The target is CTP synthase from *Bifidobacterium*, in a stretch that may be only one domain of the protein.

Target sequence: MTAAAVYGINTATRHMDLIHIRTIDNRHVHDYGKVRHHHIRDDRFEMVDGVRVTPLPRTVFDCARKQSFPDALAVIEAVLRERVMSKDELERCFESLPGWNKDVALRALAPATGDTENGGEAYALGVMLEERFAMPLLQEPIVDPYNACTVYRVDFAWRDEHGGLIVAELDGRVKYKDRSMFRNGNLSETIIAEKEREERIRLVVKGMVRFSFREALERAQLVRKLESIGVPRSM

Starting binder, a nanobody: QVQLVESGGGLVQAGDSLRLSCAASGRTFRLFAMGWFRQAPGKERERVASINAVSGSTDYADSVKGRFTISRDNAKRTLYLQMNTLKPEDTAVYYCAAEDWSLQTYWGQGTQVTVSS

In silico complex, binder last:
């Protein structure tokens, strides 16, 4: 069990936060534990749920500096999203803590806002930025064209040079492990509502794509989809 | 929050090489992209080359492909433009530029490059 998972950064979901943190933290904890116990005698540990862990700021720093940019961003986004630490606190910690690749961790922190909904969105954002797409608006509100009281929030949005809105969304998966999410509905009603939502959004945006997390991992399909709707590139 | 200072400009002969430097200071970890732009007399400023601060990928204007190389030294916080096989058409004021994650653009003051026949 990694320190990030013990601190409760691991929200019990199938989403990227759990998988990324667990996979990265297993590799990270292995390298980190060996290095810290043999080379640096920093004995500051916290006990959380009866498990000995390193302090959270050090854990986040070590995860961020040892990962790819999308993975590092996903870890940082999880910390910010859960309000475990502020961005200013993370920055101060990253600047002061010893370790190689400090610039890697700081670079991943720079675009982080905590506004992605989950680790999959955070990872996808990291891929978009590495592929030189412009920084998107996150969770951008779109008013239902037929009902001004209904507002949809889209995962990623850009404005083109004419002010038109271009939208990309990470495909959601219906979660069957928590039946409370379906107490007053069924799968057919969920699918119908999602289709209606997409239809309403498409009436007011210049382009919209949906992509899977697999497409974000593999990149080429995500890049093609974003290019197909004219997502702007950074400088 | 970010300051850019160019150096290395000057007067050279056609066919010569020149290397421009841009020293960046301040919160440079916030930068996503850096690049070189140029402006010849009577013309609009145009992009010459850019580099993504995250991936390291580069892009060049067609007029300089194969002759110019953009590079970055993260340890020195310095952006370079190696300009080979210079032509009189390359005469311009060259500007270092950077863009942060919020799309705020920062500019240097510029350095003159003059290529004589």
């Amino acid at each position: 069990m990694t320190a990030a998972a013990v601190y409760g950064i691991n929200t019990a979901t199938r989403h990227m936060d759990l998988i990324h943190i667990r996979t990265i933290d297993n590799r990270h904890v292995h390298d980190y534990g060996k290095v810290r116990h043999h080379h640096i005698r920093d004995d500051r540990f916290e006990m959380v749920d009866g498990v000995r862990v390193t302090p959270l700021p050090r854990t986040v720093f070590d995860c961020a500096r040892k990962q790819s940019f999308p993975d590092a961003l996903a870890v940082i986004e999880a910390v910010l999203r859960e309000r475990v630490m502020s961005k200013d606190e993370l920055e101060r910690c990253f600047e002061s803590l010893p370790g190689w690749n400090k610039d890697v961790a700081l670079r991943a922190l720079a675009p982080a806002t905590g506004d992605t909904e989950n680790g999959g969105e955070a990872y996808a954002l990291g891929v978009m930025l590495e592929e030189r797409f412009a920084m998107p608006l996150l969770q951008e509100p779109i008013v239902d064209p037929y009902n001004a009281c209904t507002v949809y929030r889209v995962d990623f949005a850009w404005r083109d040079e004419h002010g038109g809105l271009i939208v990309a969304e990470l495909d959601g998966r219906v979660k069957y492990k928590d039946r409370s999410m379906f107490r007053n509905g069924n799968l057919s009603e969920t699918i119908i509502a999602e289709k209606e939502r997409e239809e309403r959004i498409r009436l007011v945006v210049k382009g919209m794509v949906r992509f899977s997390f697999r497409e974000a991992l593999e990149r080429a399909q995500l890049v093609r989809k974003l290019e197909s709707i004219g997502v702007p590139r950074s400088m | 929050q970010v300051q850019l200072v160019e150096s290395g400009g000057g007067l050279v002969q056609a066919g010569d090489s020149l290397r421009l430097s841009c020293a960046a200071s301040g919160r440079t970890f916030r930068l996503f992209a850096m690049g070189w732009f140029r402006q010849a007399p009577g013309k609009e400023r145009e992009r010459v080359a850019s580099i993504n601060a995250v991936s390291g990928s580069t892009d060049y204007a067609d007029s300089v492909k194969g002759r110019f190389t953009i590079s970055r030294d993260n340890a020195k916080r310095t952006l370079y433009l190696q300009m080979n096989t210079l032509k009189p058409e390359d005469t311009a004021v060259y500007y270092c530029a950077a863009e942060d994650w919020s799309l705020q653009t920062y500019w240097g003051q510029g350095t003159q490059v003059t290529v004589s026949s």

Every structure and every outcome below is computed, not measured: each effect comes from comparing how a structure prediction model rates the interfaces.

The first round makes four substitutions in the nanobody, with residues counted straight along each chain: R to S at position 27, F to I at position 32, S to D at position 50 and S to R at position 57. In the starting design, R27 forms a salt bridge with the target's E91, and F32 packs against the target's P111 and L129. S50 hydrogen-bonds to R132 and to the backbone of M235, and also packs on M235, while S57 only just reaches R132. After these four changes, the predicted affinity for the target is lower, so the starting design remains the working design. The model doesn't settle on a dependable placement for the new side chains, so their contacts can't be read. One plausible factor is charge: the set removes a positive group facing E91 and adds one near R132, though the round can't separate the four.

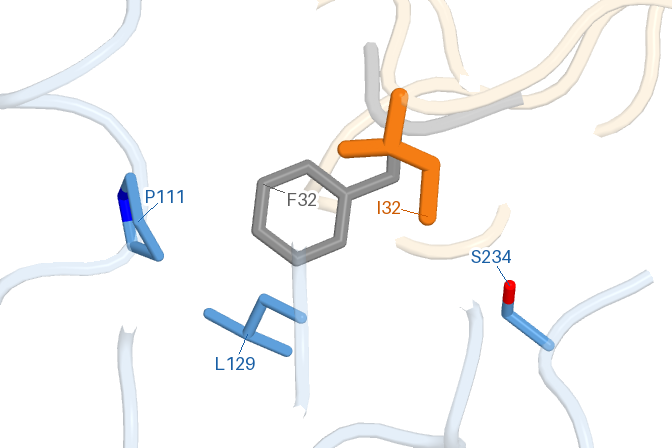
F to I at position 32 of the binder, near the target's P111, L129 and S234; the old side chain is gray, the new one orange and the target's residues blue. The close-ups each come from a single predicted structure, whose polar contacts are dashed; the text goes by what most predictions agree on, which may be fewer bonds.

The next round changes a single residue in the second binding loop, A to S at position 53. A53 sits at the edge of the interface, with only slight contact with the target's R107. Following this substitution, the modelled complex shows impaired binding, and A53 stays. The new side chain has no reliable predicted position, and the contacts don't explain why so small a change should matter.

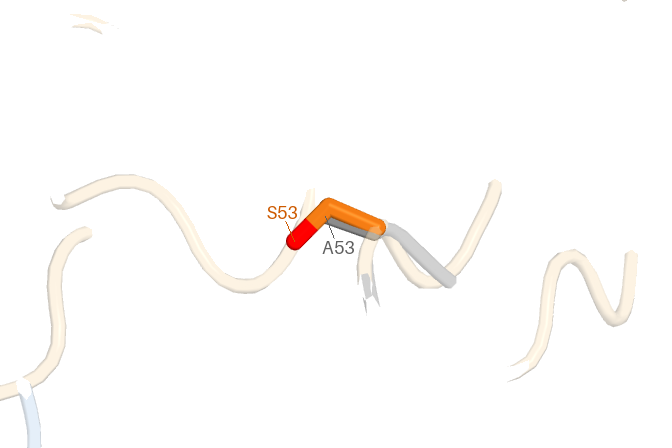
A to S at position 53 of the binder, with no target residue close enough to be drawn.

Round three moves to the third binding loop, with W to F at position 101. W101 packs against the target's A110 and P111, a greasy patch. The substitution is worth a look, because it improves predicted binding to the target by a large margin, and it joins the working design. F101 keeps both of those contacts and adds L129. Nearby, the binder's F32 now packs on F133 and A134, and the backbone of S57 hydrogen-bonds to R132. A likely reason is that the smaller ring stays hydrophobic and aromatic while fitting this patch better.

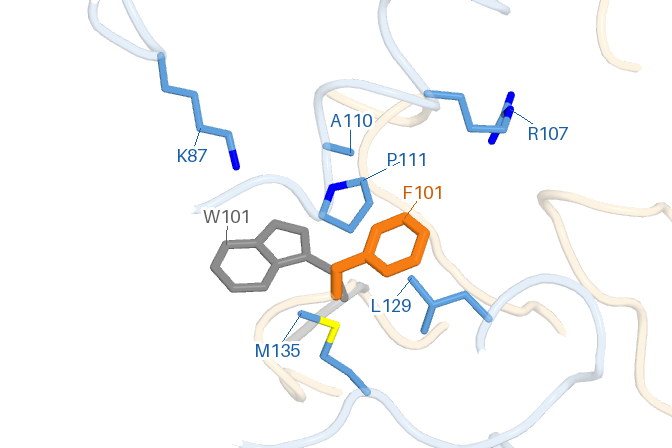
W to F at position 101 of the binder, with the target's K87, R107, A110, P111, L129 and M135.

Round four is F to Y at position 29, in the first binding loop. F29 packs against the target's E91 and L106. Predicted binding with Y29 improves, and the substitution is carried forward. Y29 keeps the packing and adds hydrogen bonds to E91 and E95, while S50 regains its packing on M235. Tyrosine's hydroxyl probably helps by giving the two acids a polar partner without giving up the ring.

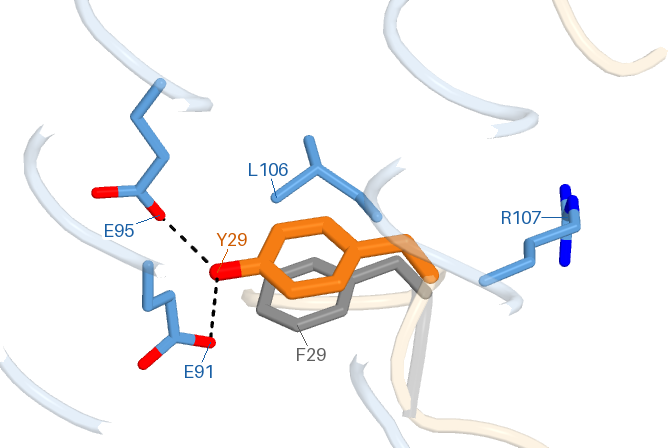
F to Y at position 29 of the binder, beside the target's E91, E95, L106 and R107.

Round five is A to T at position 33, where the alanine lies close to the target's M235 but makes little of it. In terms of predicted binding, the substitution is about level with the running best, and the working design keeps A33. T33 does pack on M235, but S50 loses its packing there and E99 loses its hydrogen bond to the M235 backbone. The gain and the losses may roughly cancel.

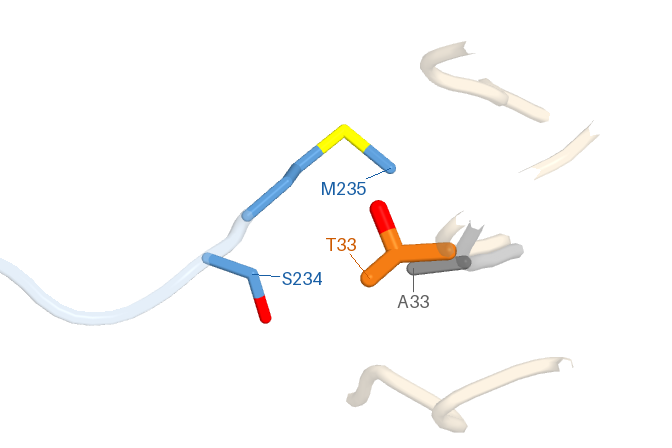
A to T at position 33 of the binder, with the target's S234 and M235.

Round six is R to S at position 30. R30 forms a salt bridge with the target's E91. After the change, the predicted affinity for the target is lower, and R30 stays. S30 has only a faint contact with A110. The neighbors suffer too: R27 loses a salt bridge with E95, Y29 loses its hydrogen bond to E95, and S55 loses one to the backbone of E130. The missing positive charge beside the target's acids is the likeliest cause.

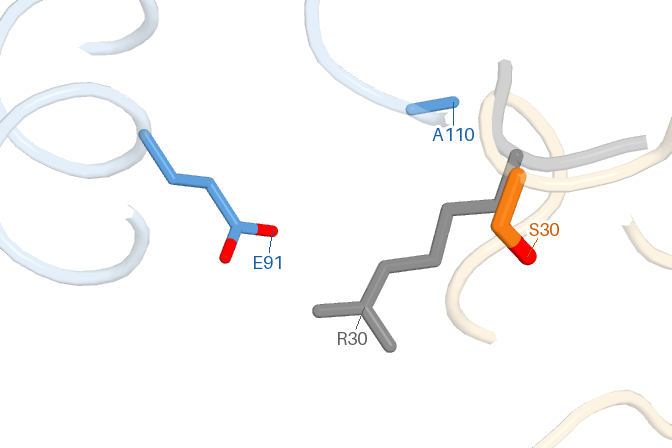
R to S at position 30 of the binder, with the target's E91 and A110.

Round seven combines four substitutions: R to K at position 27, F to Y at position 32, A to T at position 33 and A to L at position 53. Beforehand, R27 pairs with the target's E95, F32 packs on L129, A134 and S234, and A33 and A53 lie loosely near M235 and R107. Following the four changes, the modelled complex shows improved binding, and all four enter the working design. K27 now forms salt bridges with both E91 and E95. Y32 hydrogen-bonds to the backbones of L129 and F133 while still packing on L129 and S234. T33 packs on M235, S50 no longer does, and L53 gains little. The added polar contacts may help, but the gain belongs to the set.

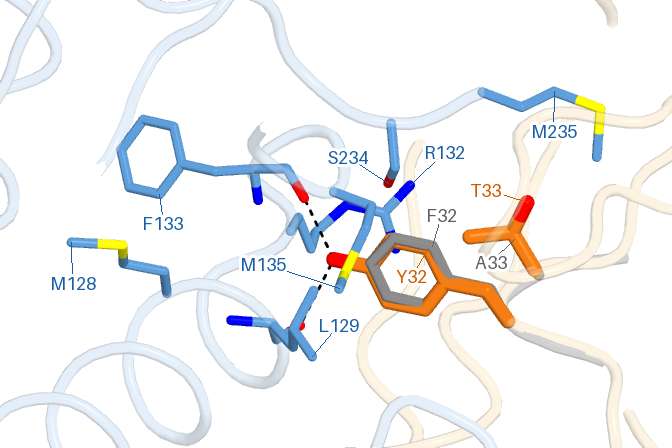
F to Y at position 32 and A to T at position 33 of the binder, among the target's M128, L129, R132, F133, M135, S234 and M235.

Round eight tries Y to D at position 29, G to D at position 35, V to E at position 54 and E to Y at position 99. Y29 packs on the target's E91, E95 and L106 and hydrogen-bonds to both acids. V54 packs on F69 and E130, E99 packs on M235, and G35 sits just short of M235. This combination is worth a look, because it sharply impairs predicted binding to the target; the working design is unchanged. None of the new side chains has a trustworthy modelled position. Repulsion is a reasonable suspect, since D29 would put a negative charge near E91 and E95, and E54 would put one near E130.

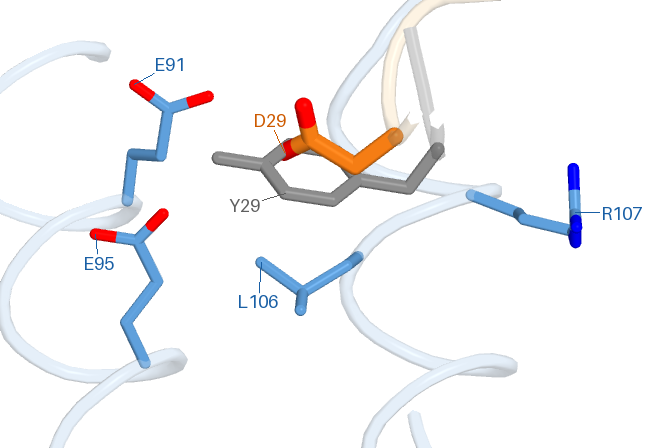
Y to D at position 29 of the binder, laid onto the earlier design's pose, with the target's E91, E95, L106 and R107.

Round nine pairs K to R at position 27 with R to S at position 30, Y to F at position 32 and V to I at position 54. K27 bridges E91 and E95, R30 bridges E91, Y32 has its two backbone hydrogen bonds, and V54 packs on F69 and E130. Predicted binding with this set roughly holds, and the working design stays. R27 keeps only E91, S30 falls away from it, and F32 trades its hydrogen bonds for packing that includes A134. I54 adds L129, L53 packs on R107, and the backbones of T28 and L31 hydrogen-bond to R107, while S55 loses its packing on E130. These gains may offset the lost charge contacts.

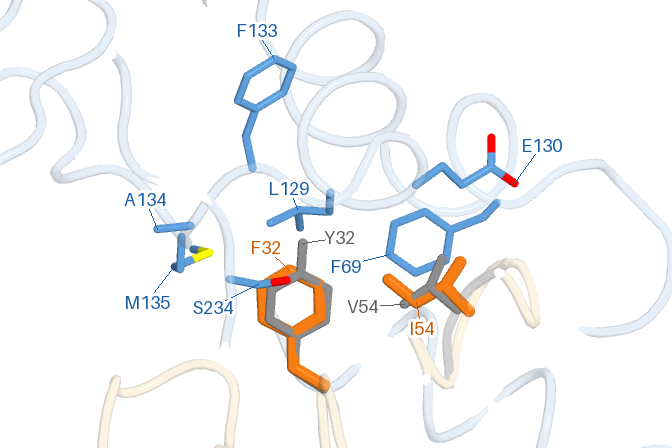
Y to F at position 32 and V to I at position 54 of the binder, with the target's F69, L129, E130, F133, A134, M135 and S234.

Round ten repeats three of those changes, K to R at position 27, R to S at position 30 and V to I at position 54, but leaves Y32 alone and makes Y to F at position 29 instead. Y29 is the residue that hydrogen-bonds to E91 and E95. In terms of predicted binding, this set is a step backward from the running best, and it is not kept. F29 still packs on E91 and L106 but has no hydrogen bond to either acid. R27 and S30 again give up salt bridges, and I54 again adds L129. Losing the hydroxyl at position 29 is a likely contributor, in line with round four.

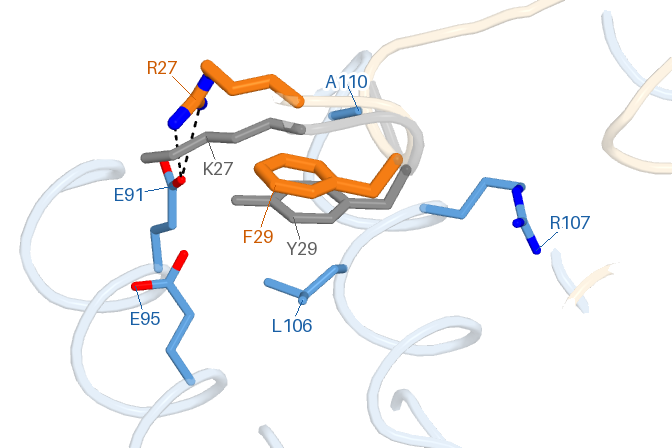
Y to F at position 29 and K to R at position 27 of the binder, with the target's E91, E95, L106, R107 and A110.

Round eleven is S to T at position 50. S50 hydrogen-bonds to the target's R132 and to the backbone of M235. After the change, the predicted affinity is about the same, and S50 stays. T50 keeps the bond to R132 and swaps the other for packing on M235, which fits a side chain that has the same hydroxyl and one more methyl group.

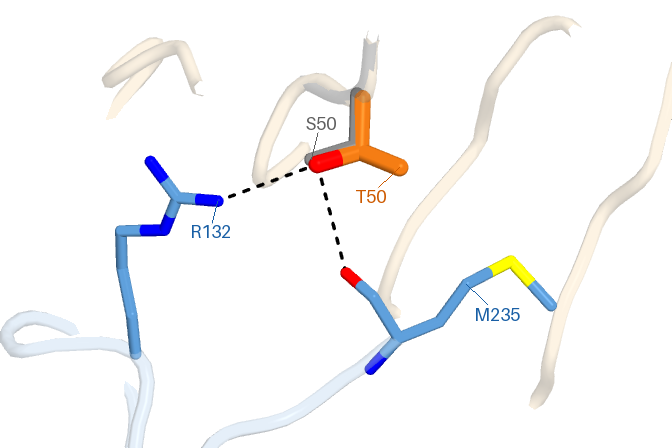
S to T at position 50 of the binder, with the target's R132 and M235.

Round twelve brings Y to E at position 29, A to N at position 97, E to R at position 99 and L to Y at position 103. Besides the contacts of Y29, this touches A97 and E99, which both pack on the target's M235, and L103, which lies near M135. Following the four changes, the modelled complex shows severely impaired binding, and the working design stands. The new side chains can't be placed with confidence. A negative charge facing E91 and E95 is again a plausible part of the problem.

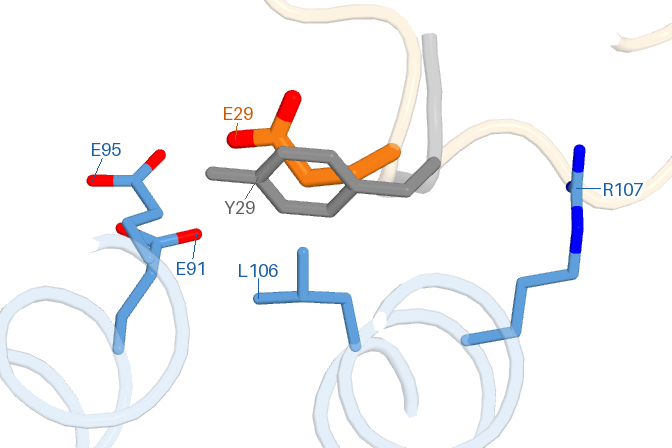
Y to E at position 29 of the binder, laid onto the earlier design's pose, with the target's E91, E95, L106 and R107.

Round thirteen tests Y to F at position 32 by itself, removing the hydroxyl that reaches the backbones of L129 and F133. It is worth a look, because it hardly moves predicted binding to the target; Y32 stays. F32 packs on L129, A134 and S234. The extra hydrophobic contact may make up for the lost hydrogen bonds.

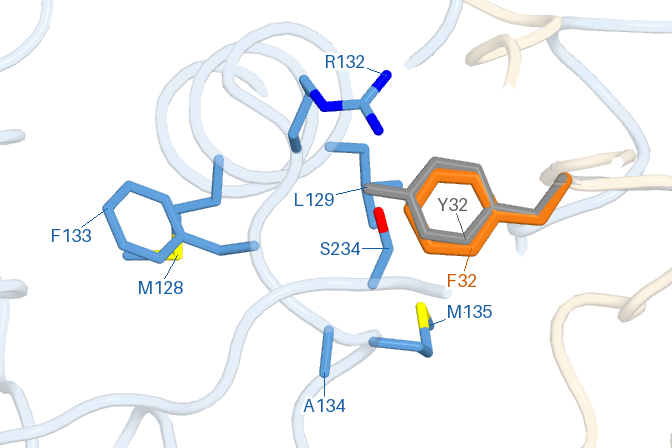
Y to F at position 32 of the binder, with the target's M128, L129, R132, F133, A134, M135 and S234.

Round fourteen makes K to R at position 27, R to L at position 30, E to L at position 99 and T to L at position 105. K27 and R30 hold the target's acids, E99 packs on M235, and T105 has no steady contact. Predicted binding with this set worsens, and nothing is carried forward. R27 keeps only E91, L30 merely nears A110, L99 loses its firm packing, and A97 lets go of M235. S50 gains packing on M235, while L53 and F101 gain it on R107. Leucine can't replace arginine's charge near E91, which may be part of the cost.

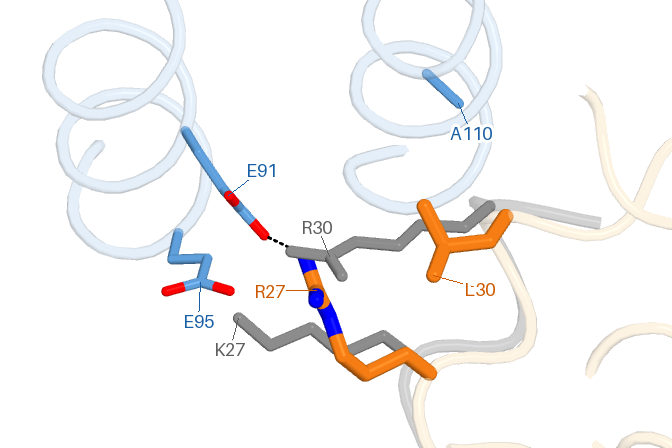
K to R at position 27 and R to L at position 30 of the binder, with the target's E91, E95 and A110.

Round fifteen is Y to R at position 32. In terms of predicted binding, it is a step backward from the running best, so Y32 remains. R32 keeps the hydrogen bonds to the backbones of L129 and F133 and the packing on S234, but not the packing on L129. S55 loses both of its contacts with E130, N52 shifts its hydrogen bond from the backbone of L129 to that of E130, and the backbone of L31 gains one to R107. The lost aromatic packing on L129 is the likely reason.

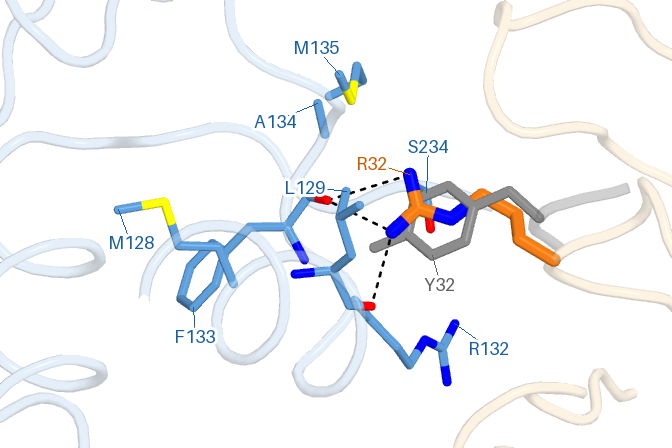
Y to R at position 32 of the binder, with the target's M128, L129, R132, F133, A134, M135 and S234.

Round sixteen is T to F at position 58, on the rim near the target's R132. After the change, the predicted affinity is about the same, and T58 stays. F58 gets no closer to R132. F101 gains packing on M135, but S50 and the backbone of S57 lose hydrogen bonds to R132, and S55 loses one to the backbone of E130. The contacts don't show why those losses cost so little.

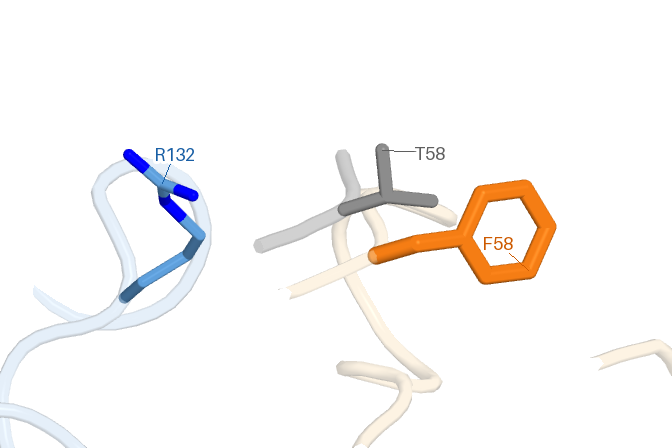
T to F at position 58 of the binder, with the target's R132.

The best design overall is the one from round seven, predicted to bind far better than the start. It carries K27, Y29, Y32, T33, L53 and F101.

Final binder: QVQLVESGGGLVQAGDSLRLSCAASGKTYRLYTMGWFRQAPGKERERVASINLVSGSTDYADSVKGRFTISRDNAKRTLYLQMNTLKPEDTAVYYCAAEDFSLQTYWGQGTQVTVSS

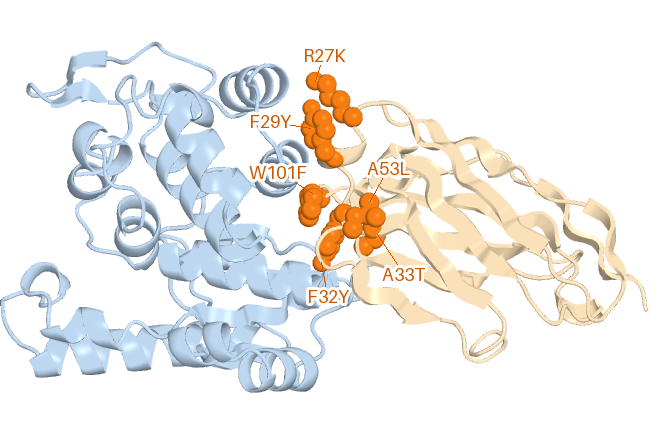
The whole final complex, with the target pale blue, the binder pale orange and the side chains that differ from the start shown as orange spheres.

What does this target want from a binder? The predictions favor positive charge at positions 27 and 30, facing the target's E91 and E95. Serine at 30 is worse alone, although one combination containing it holds level; lysine against arginine at 27 is never tested alone. Position 29 favors tyrosine, which pairs a ring for L106 with a hydroxyl for the acids. Acidic residues there appear only in sets that fall badly, so they are best avoided, if with some doubt.

At position 101, phenylalanine is strongly favored over tryptophan against A110, P111 and L129. Position 32 wants an aromatic side chain near L129: tyrosine and phenylalanine come out level, and arginine is worse. Position 54 suits a modest hydrophobic residue against F69, while glutamate there appears only in a failing set.

Around M235 and R132, small side chains serve well: serine or threonine at 50, alanine or threonine at 33, and alanine at 97. E99 is best left alone, since every set that replaces it does worse, though none isolates it. Position 58 tolerates change. Position 53 remains a puzzle: serine hurts there, and leucine arrives only as part of a winning set.